# Substitutions in a minibinder against a Desulfovibrionaceae cyclic nucleotide-binding protein

The target was a cyclic nucleotide-binding protein from Desulfovibrionaceae: MERLHGAQAGDLRALMRGLPLWADFADEDLDLLLAAGAIRLCRFAAGETVVEEGNYEKSFFVLLGGAVRAIRGGRQVAAMAGPGTVFGEMSFILGKGRTATVVADGPGECLVVDMGYVDFLPSPEREDFLIRIFRRLAAIVSDRLGSANARKAALLTAMRERREALRAHVARERETLLNLRRELSALDTADDEEVLRQLLDRRF

The starting design was a helical minibinder of 83 residues: QSALERFAAMFHVISELAEKSGRSRREVFDEIKRSGGKEALERFVRELEKELAEEGDEEALRIFRRNARIAIRNFDYYDSAFQ

Modelled complex:
Amino acid sequence: MERLHGAQAGDLRALMRGLPLWADFADEDLDLLLAAGAIRLCRFAAGETVVEEGNYEKSFFVLLGGAVRAIRGGRQVAAMAGPGTVFGEMSFILGKGRTATVVADGPGECLVVDMGYVDFLPSPEREDFLIRIFRRLAAIVSDRLGSANARKAALLTAMRERREALRAHVARERETLLNLRRELSALDTADDEEVLRQLLDRRF
Amino acid sequence: QSALERFAAMFHVISELAEKSGRSRREVFDEIKRSGGKEALERFVRELEKELAEEGDEEALRIFRRNARIAIRNFDYYDSAFQ
Repeated sequence: MERLHGAQAGDLRALMRGLPLWADFADEDLDLLLAAGAIRLCRFAAGETVVEEGNYEKSFFVLLGGAVRAIRGGRQVAAMAGPGTVFGEMSFILGKGRTATVVADGPGECLVVDMGYVDFLPSPEREDFLIRIFRRLAAIVSDRLGSANARKAALLTAMRERREALRAHVARERETLLNLRRELSALDTADDEEVLRQLLDRRF
Repeated sequence: QSALERFAAMFHVISELAEKSGRSRREVFDEIKRSGGKEALERFVRELEKELAEEGDEEALRIFRRNARIAIRNFDYYDSAFQ
């Protein structure tokens, strides 16, 4: 795919603001994503492979124009069109490296959302970001289906369980930090500061 | 500059370097550390700035230079954060 830059990309923040994917994100959050280059506007040609089965890239896509179809095992398993349609999200949601191949039906544009960005975030910002993005993806999948089937219902359940696990993790981490800060305040020692730094992870 | 702004800047710089070299972000970051740390990052940034300037996209170059300045200035923070 061809990455669009500068004037070709237009006002990317305004474009993002109009997508339901970002409804739980403040303008400051979007500005950080844009500054990091985690959001790319790309153009594709007719017949171009947009997602290749077995690809390990931590990205999903938001269709802005054109249409795509998903192919697994040589068979078309989905057709997707319309601005705001999300695709390539299942490998990210399920944590599996295998997805369908996605091919363009004609020329179009999409946003590439680079979730490798999450690996660079410290805790708890990383987990908070994931909670918000999973909530949005769950809502989008639910709206797109129009009717439930067993596979789609299982995916929505997995997303809810993942979100709840992340919330529990963040709550436990915050409680641990608060308890350590209270103990440090009570003890007033330099060794406690070193222990606290180790417990908070070097990234934070 | 906030902690999140520092992480965003490094992500951008590492991502651009990885794209130009055809390597993963982890491979690029590890190479920077092995090749002299901050000084290696400064060298790789200068090389990529030249390539971006030749491509003529002034906005992309401006964004990269801003993020590179932040990433270089804060290199020691990232070194401890990514170990």

All structures and outcomes here were computed, and none was measured.

The site was largely hydrophobic, spanning target Leu32 to Ala38 and Asp114 to Glu125. Binder helix 1 lay across it, with Phe11 reaching both stretches. Binder Phe7, Ile14 and Phe82 gathered around target Phe120, while binder Glu16 and Arg25 formed salt bridges with target Arg3 and Asp114, respectively.

## Variant 1: F11I/S80E

With F11I/S80E, the binder was predicted to bind far more weakly than the starting design. Binder Phe11 had rested against target Ala36, Ala38, Gly116, Tyr117 and Phe120, whereas Ser80, on helix 4, had no lasting contact. The variant could not be placed reliably on the target, perhaps because short, branched isoleucine cannot fill the space of a ring. The starting design was retained.

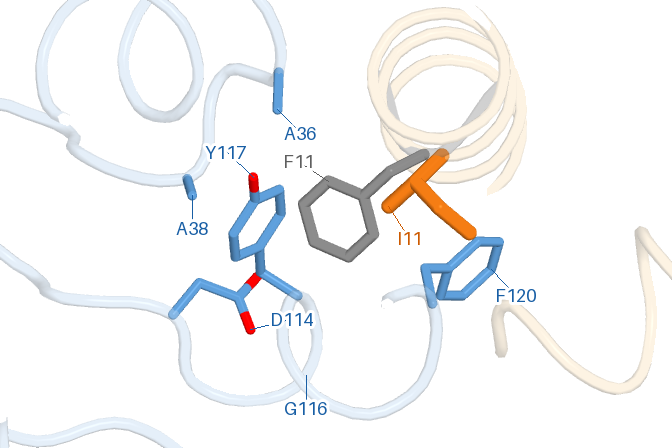
F11I overlaid on the earlier pose, with the old side chain gray, the new one orange and target residues, including Ala36, Tyr117 and Phe120, blue. Each close-up shows one of several predicted models, with close polar atoms joined by dashes; the text goes by what most predictions agree on, which may be fewer bonds.

## Variant 2: F11Q/S80W

F11Q/S80W was also predicted to bind far more weakly, and was discarded. No dependable binding arrangement emerged. Glutamine would bring a polar amide into the nonpolar surroundings of binder Phe11, a likely cost, although the bulky binder Trp80 may have contributed.

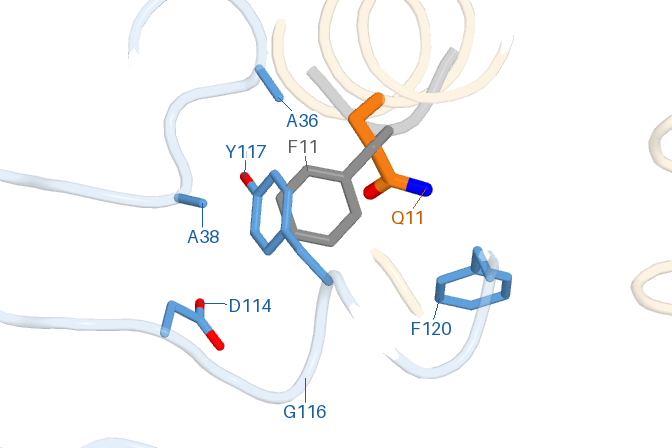
F11Q beside target Ala36, Tyr117 and Phe120.

## Variant 3: A3R/L4M

The helix 1 pair A3R/L4M was predicted to bind more tightly and became the best design so far. Binder Ala3 had lacked a steady partner, but arginine reached target Pro122, hydrogen-bonded to the Ser123 backbone and formed a salt bridge with Glu125. In the shifted pose, binder Met4 kept leucine's contacts with target Leu32 and Glu125 and added Leu121. The longer reach of either side chain could explain the gain.

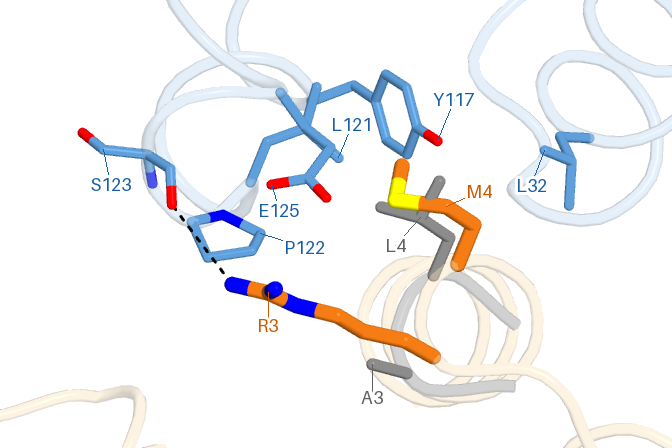
A3R and L4M with target Leu32, Leu121, Pro122, Ser123 and Glu125.

## Variant 4: A8L/I14P

Compared with variant 3, A8L/I14P was predicted to bind far more weakly and was dropped. Binder Ala8 had touched target Ala36, while binder Ile14 had no stable contact at this stage. The variant found no convincing pose. Proline lacks the backbone hydrogen-bond donor a helix needs and probably disrupted helix 1, so the result said little about Leu8.

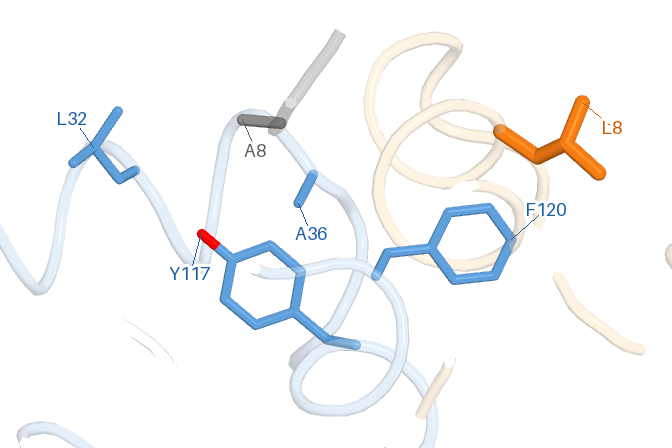
A8L overlaid on the earlier pose, near target Leu32, Ala36 and Tyr117.

## Variant 5: H12L/E16L

H12L/E16L left predicted binding about the same, and variant 3 stayed the best design so far. Binder Leu12 met target Ala36 as histidine had, but Leu16 gave up the salt bridge to target Arg3. The binder shifted, bringing its Ile14 onto target Phe120 while losing contacts that included its Asn67 hydrogen bond to target Ala35. Gains and losses may have balanced.

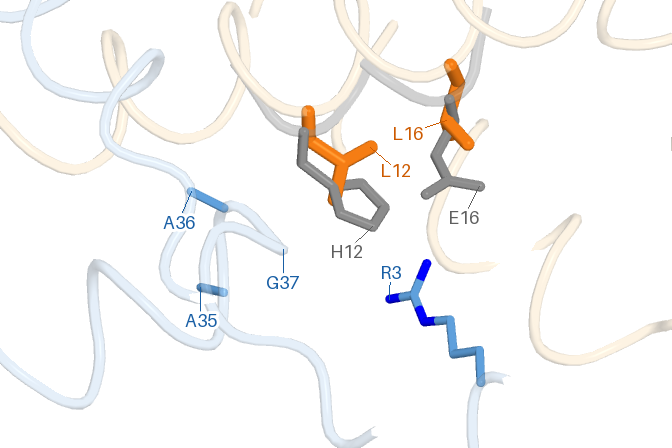
H12L and E16L near target Arg3, Ala35 and Ala36.

## Variant 6: E5M/F11L

The E5M/F11L variant was predicted to bind far more weakly and was set aside. Binder Glu5 had only grazed target Leu32, whereas Phe11 had engaged target Ala36, Gly116, Tyr117 and Phe120. A reliable pose again disappeared along with the ring, suggesting that hydrophobicity alone was insufficient at position 11.

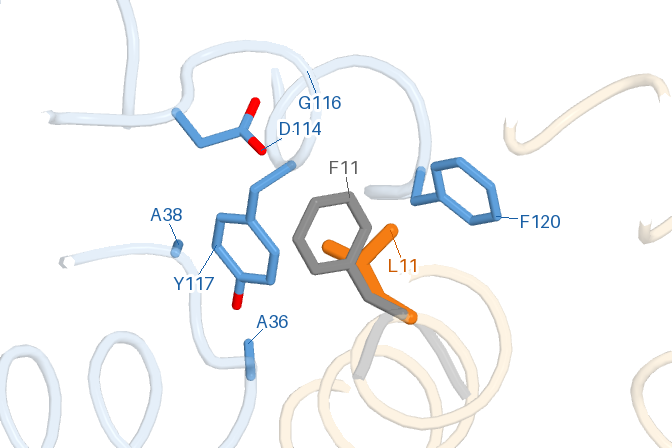
F11L overlaid on the earlier pose, among target Ala36, Tyr117 and Phe120.

## Variant 7: F7Y/A8V/E59Y

Carrying F7Y/A8V/E59Y, the binder was predicted to bind more weakly, so variant 3 stood. In an altered pose, binder Tyr7 kept target Pro122 but lost Phe120. Binder Val8 extended beyond target Ala36 to Leu32 and Ala35. On helix 4, where Glu59 had brushed target Gly6, Tyr59 hydrogen-bonded to the target Ala9 backbone. These mostly added contacts did not readily explain the decline.

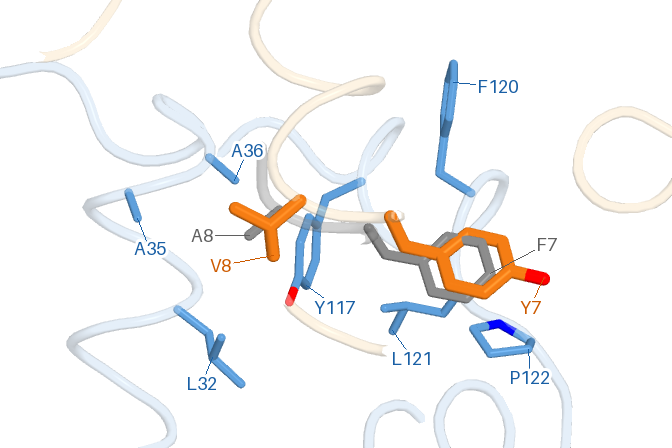
A8V and F7Y with target Leu32, Ala36, Phe120 and Pro122.

## Variant 8: I63M/F82M

I63M/F82M, both on helix 4, gave a binder predicted to bind more tightly, and both were carried forward. The pose moved, and binder Met63 reached target Ala35 where isoleucine had made no steady contact. Binder Met82 preserved phenylalanine's contact with target Phe120. Flexible methionine may have fitted these nonpolar surfaces better, but neither substitution was tested alone.

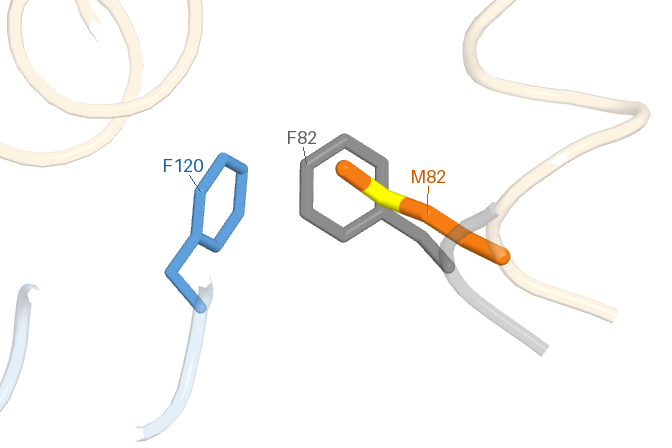
F82M beside target Phe120.

## Variant 9: R3G/F7L/D57R

Against variant 8, R3G/F7L/D57R was predicted to bind far more weakly and was rejected. Glycine erased binder Arg3's interactions with target Pro122, Ser123 and Glu125, and may have loosened the helix. In a binder loop, Arg57 lost aspartate's hydrogen bond to target His5. Binder Leu7 retained target Phe120 and Pro122 and added Leu196, and binder Arg6 paired with target Glu193, apparently without offsetting the losses.

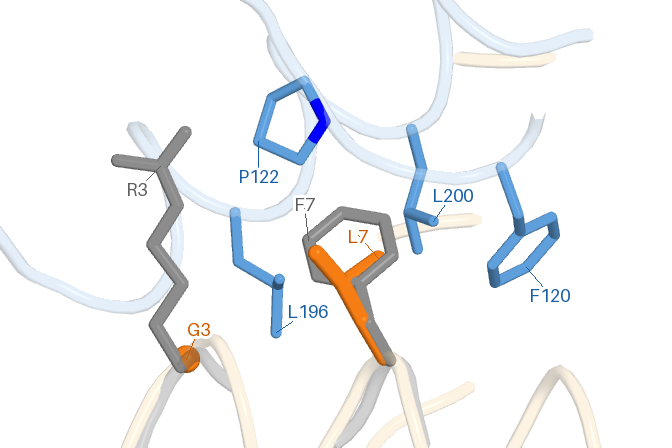
F7L and R3G near target Phe120, Pro122 and Leu196, with the old binder overlaid on the new pose.

## Variant 10: F7Y/F11W/R25T

Predicted binding was essentially unchanged by F7Y/F11W/R25T, so variant 8 remained the best design so far. Binder Trp11 kept phenylalanine's contacts and hydrogen-bonded to target Asp114, possibly compensating for the salt bridge to that residue lost with binder Arg25. Binder Tyr7 added target Leu121, while packing against target His5 and Gly6 fell away. Position 11 thus seemed to accept another aromatic side chain.

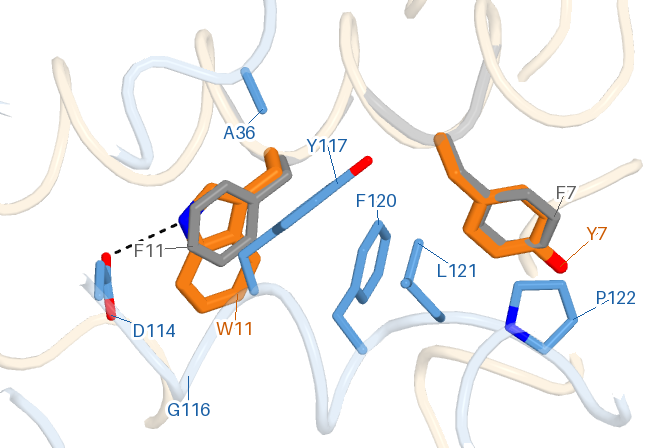
F11W and F7Y with target Asp114, Tyr117, Phe120 and Leu121.

## Variant 11: A8L/F44R/R66A

A8L/F44R/R66A was predicted to bind more tightly and became the best design so far. Where binder Ala8 had met only target Ala36, leucine reached Leu32, Leu33, Tyr117 and Leu121. As the pose adjusted, binder Met4 traded target Leu32 for Phe129, and binder Arg3 left target Pro122 and Ser123 to lie against Glu125. Better hydrophobic filling by Leu8 was the likeliest cause, although binder positions 44 and 66, without steady contacts before or after, could have acted indirectly.

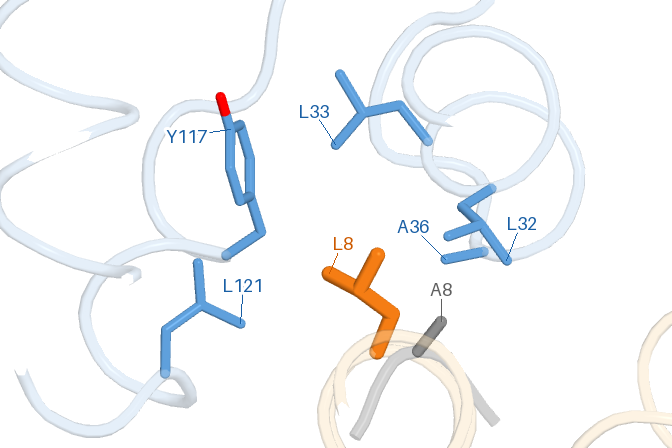
A8L among target Leu32, Leu33, Tyr117 and Leu121.

## Variant 12: F7Y/Y77F

With F7Y/Y77F, the design was predicted to bind far more weakly than variant 11, and neither substitution was kept. Binder Phe7 had leaned on target Pro122, and binder Tyr77, on helix 4, had no regular target partner. Adding one hydroxyl and removing another left no trustworthy pose, which the contacts did not explain.

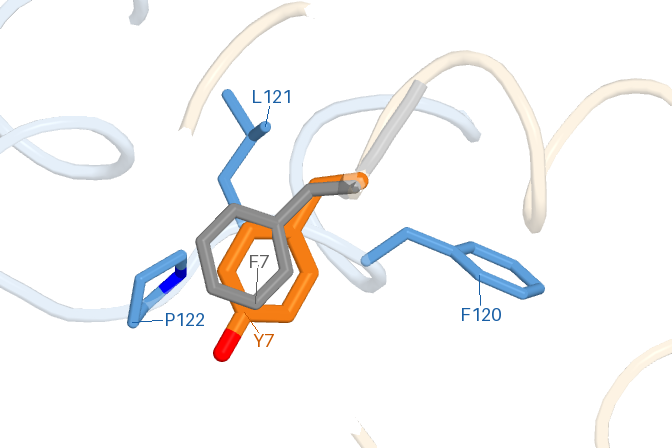
F7Y overlaid on the earlier pose, near target Phe120, Leu121 and Pro122.

## Variant 13: F7L/A81G

F7L/A81G was likewise predicted to bind far more weakly and was discarded. Binder Phe7 and, marginally, Ala81 had both touched target Pro122, and the variant's placement was uncertain. Losing a ring that could stack against proline may have mattered, as may glycine's tendency to destabilize a helix.

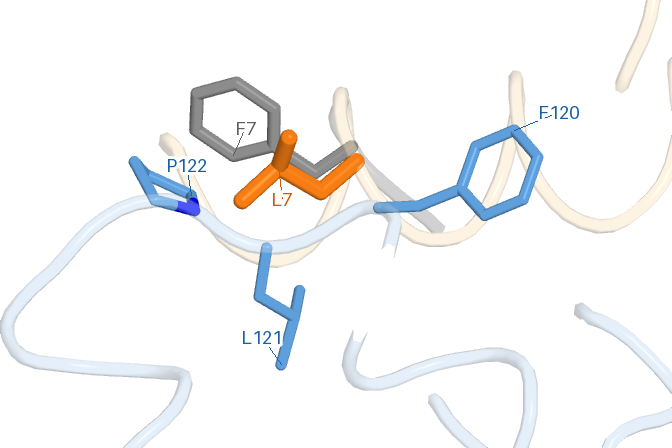
F7L overlaid on the earlier pose, beside target Phe120, Leu121 and Pro122.

## Variant 14: F11I/R25H

The pair F11I/R25H was predicted to bind far more weakly, leaving variant 11 in place. Binder Phe11 and Arg25, the latter on helix 2, had both engaged target Asp114 and Phe120. No clear pose survived. Besides the missing ring, shorter and mostly neutral histidine was unlikely to maintain arginine's salt bridge.

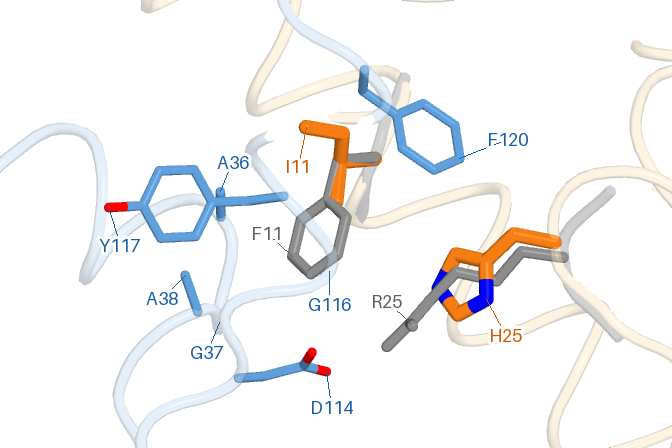
F11I and R25H overlaid on the earlier pose, near target Asp114, Tyr117 and Phe120.

## Variant 15: R6I/F7Y

After R6I/F7Y, the binder was predicted to bind more tightly, and both substitutions were kept. Binder Tyr7 held target Pro122 and added Leu121, while position 6 had no steady contact either way. Binder Tyr78 gained a hydrogen bond to the target Phe120 backbone, though binder Arg3 lost target Glu125 and binder Leu8 lost target Leu121. Since earlier variants containing F7Y had not improved, any benefit of tyrosine probably depended on the surrounding sequence.

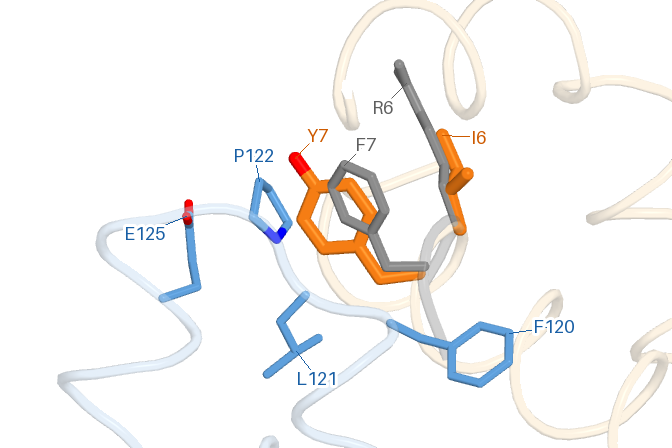
F7Y and R6I with target Leu121, Pro122 and Glu125.

## Variant 16: H12L/M82W

Relative to variant 15, H12L/M82W was predicted to bind far more weakly and was dropped. Binder Leu12 still touched target Ala36 but could not reproduce the hydrogen bond His12 now made to its backbone. Binder Trp82 met target Phe120, Leu121 and Pro122, as methionine had. The pose shifted, restoring binder Arg3's salt bridge but moving Met4 from target Leu121 and Phe129 to Leu32. The lost hydrogen bond, tryptophan's bulk or both could be responsible.

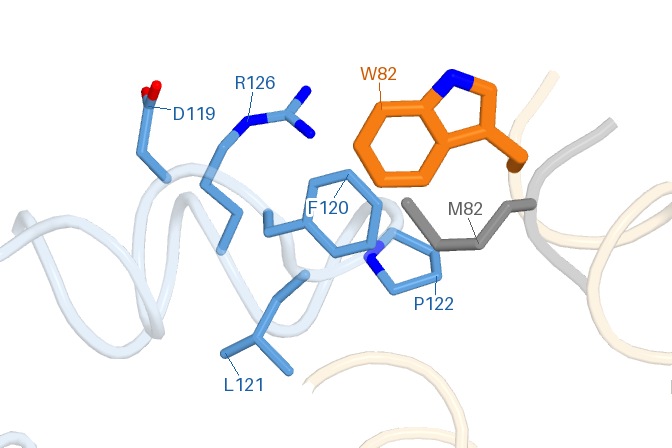
M82W beside target Phe120, Leu121 and Pro122.

## Variant 17: I14E/E19D

I14E/E19D was predicted to bind far more weakly and was not kept. Binder Ile14 had lain against target Phe120, whereas binder Glu19 had no persistent contact. The variant lacked a credible pose, plausibly because glutamate placed a charge against a hydrophobic ring.

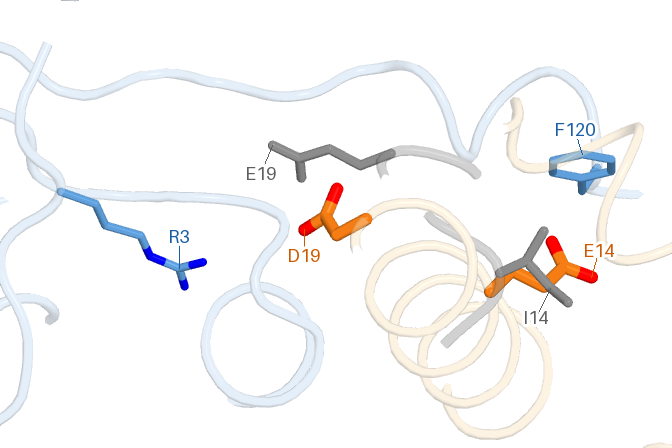
I14E and E19D overlaid on the earlier pose, with target Arg3 and Phe120.

## Variant 18: E16A/E59F

E16A/E59F was predicted to bind about as tightly as variant 15 and did not replace it. Binder Ala16 lost the salt bridge to target Arg3. Binder Phe59 stayed against target His5 but lost glutamate's hydrogen bond to the Gly6 backbone. These polar interactions may have been worth little, as is common where water competes for them.

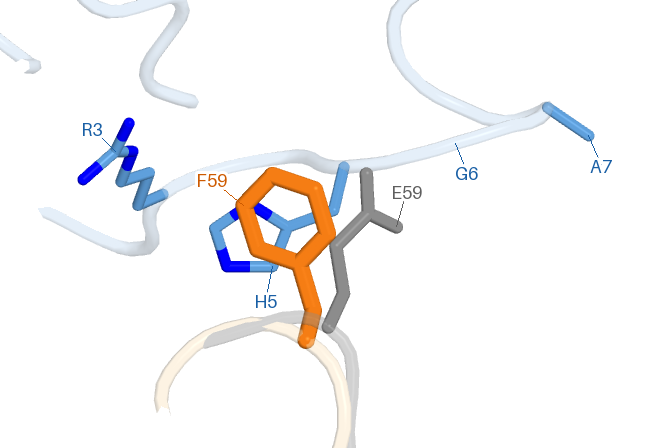
E59F near target His5 and Gly6.

## The final design

The overall best was variant 15: QSRMEIYLAMFHVISELAEKSGRSRREVFDEIKRSGGKEALERRVRELEKELAEEGDEEALRMFRANARIAIRNFDYYDSAMQ

It carried A3R/L4M/R6I/F7Y/A8L/F44R/I63M/R66A/F82M and was predicted to bind far more tightly than the starting design, with a confidently modelled interface.

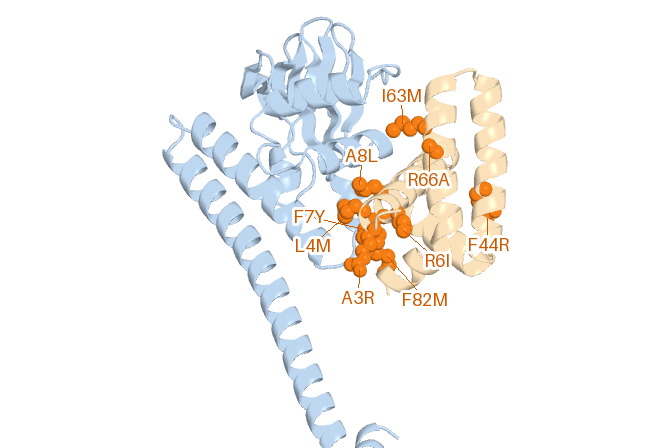
The final complex, with the target pale blue, the binder pale orange and side chains that differ from the start as orange spheres.

## What this target wants from a binder

The predictions favored a hydrophobic face on binder helix 1, built around an aromatic residue at position 11 against target Gly116, Tyr117 and Phe120. Phenylalanine served there, and tryptophan was tolerated. Beside it, they favored binder Leu8 against target Leu32, Leu33 and Tyr117, binder Met4 against target Leu121 and Phe129, and a ring at position 7 against target Pro122. Binder Ile14 and Met82 covered target Phe120, and binder Met63 covered target Ala35 and Ala36.

Around this core, the best design used His12, Asn67 and Tyr78 to hydrogen-bond to the target backbone, and Arg25 and Asp57 to engage target Asp114 and His5. The salt bridge from binder Glu16 appeared dispensable.

The predictions disfavored variants with a nonaromatic residue at binder position 11, leucine at 7, proline or glutamate at 14, or glycine introduced into a helix, as well as Leu12 combined with Trp82. Because substitutions always came in groups, each single-position preference remains an inference.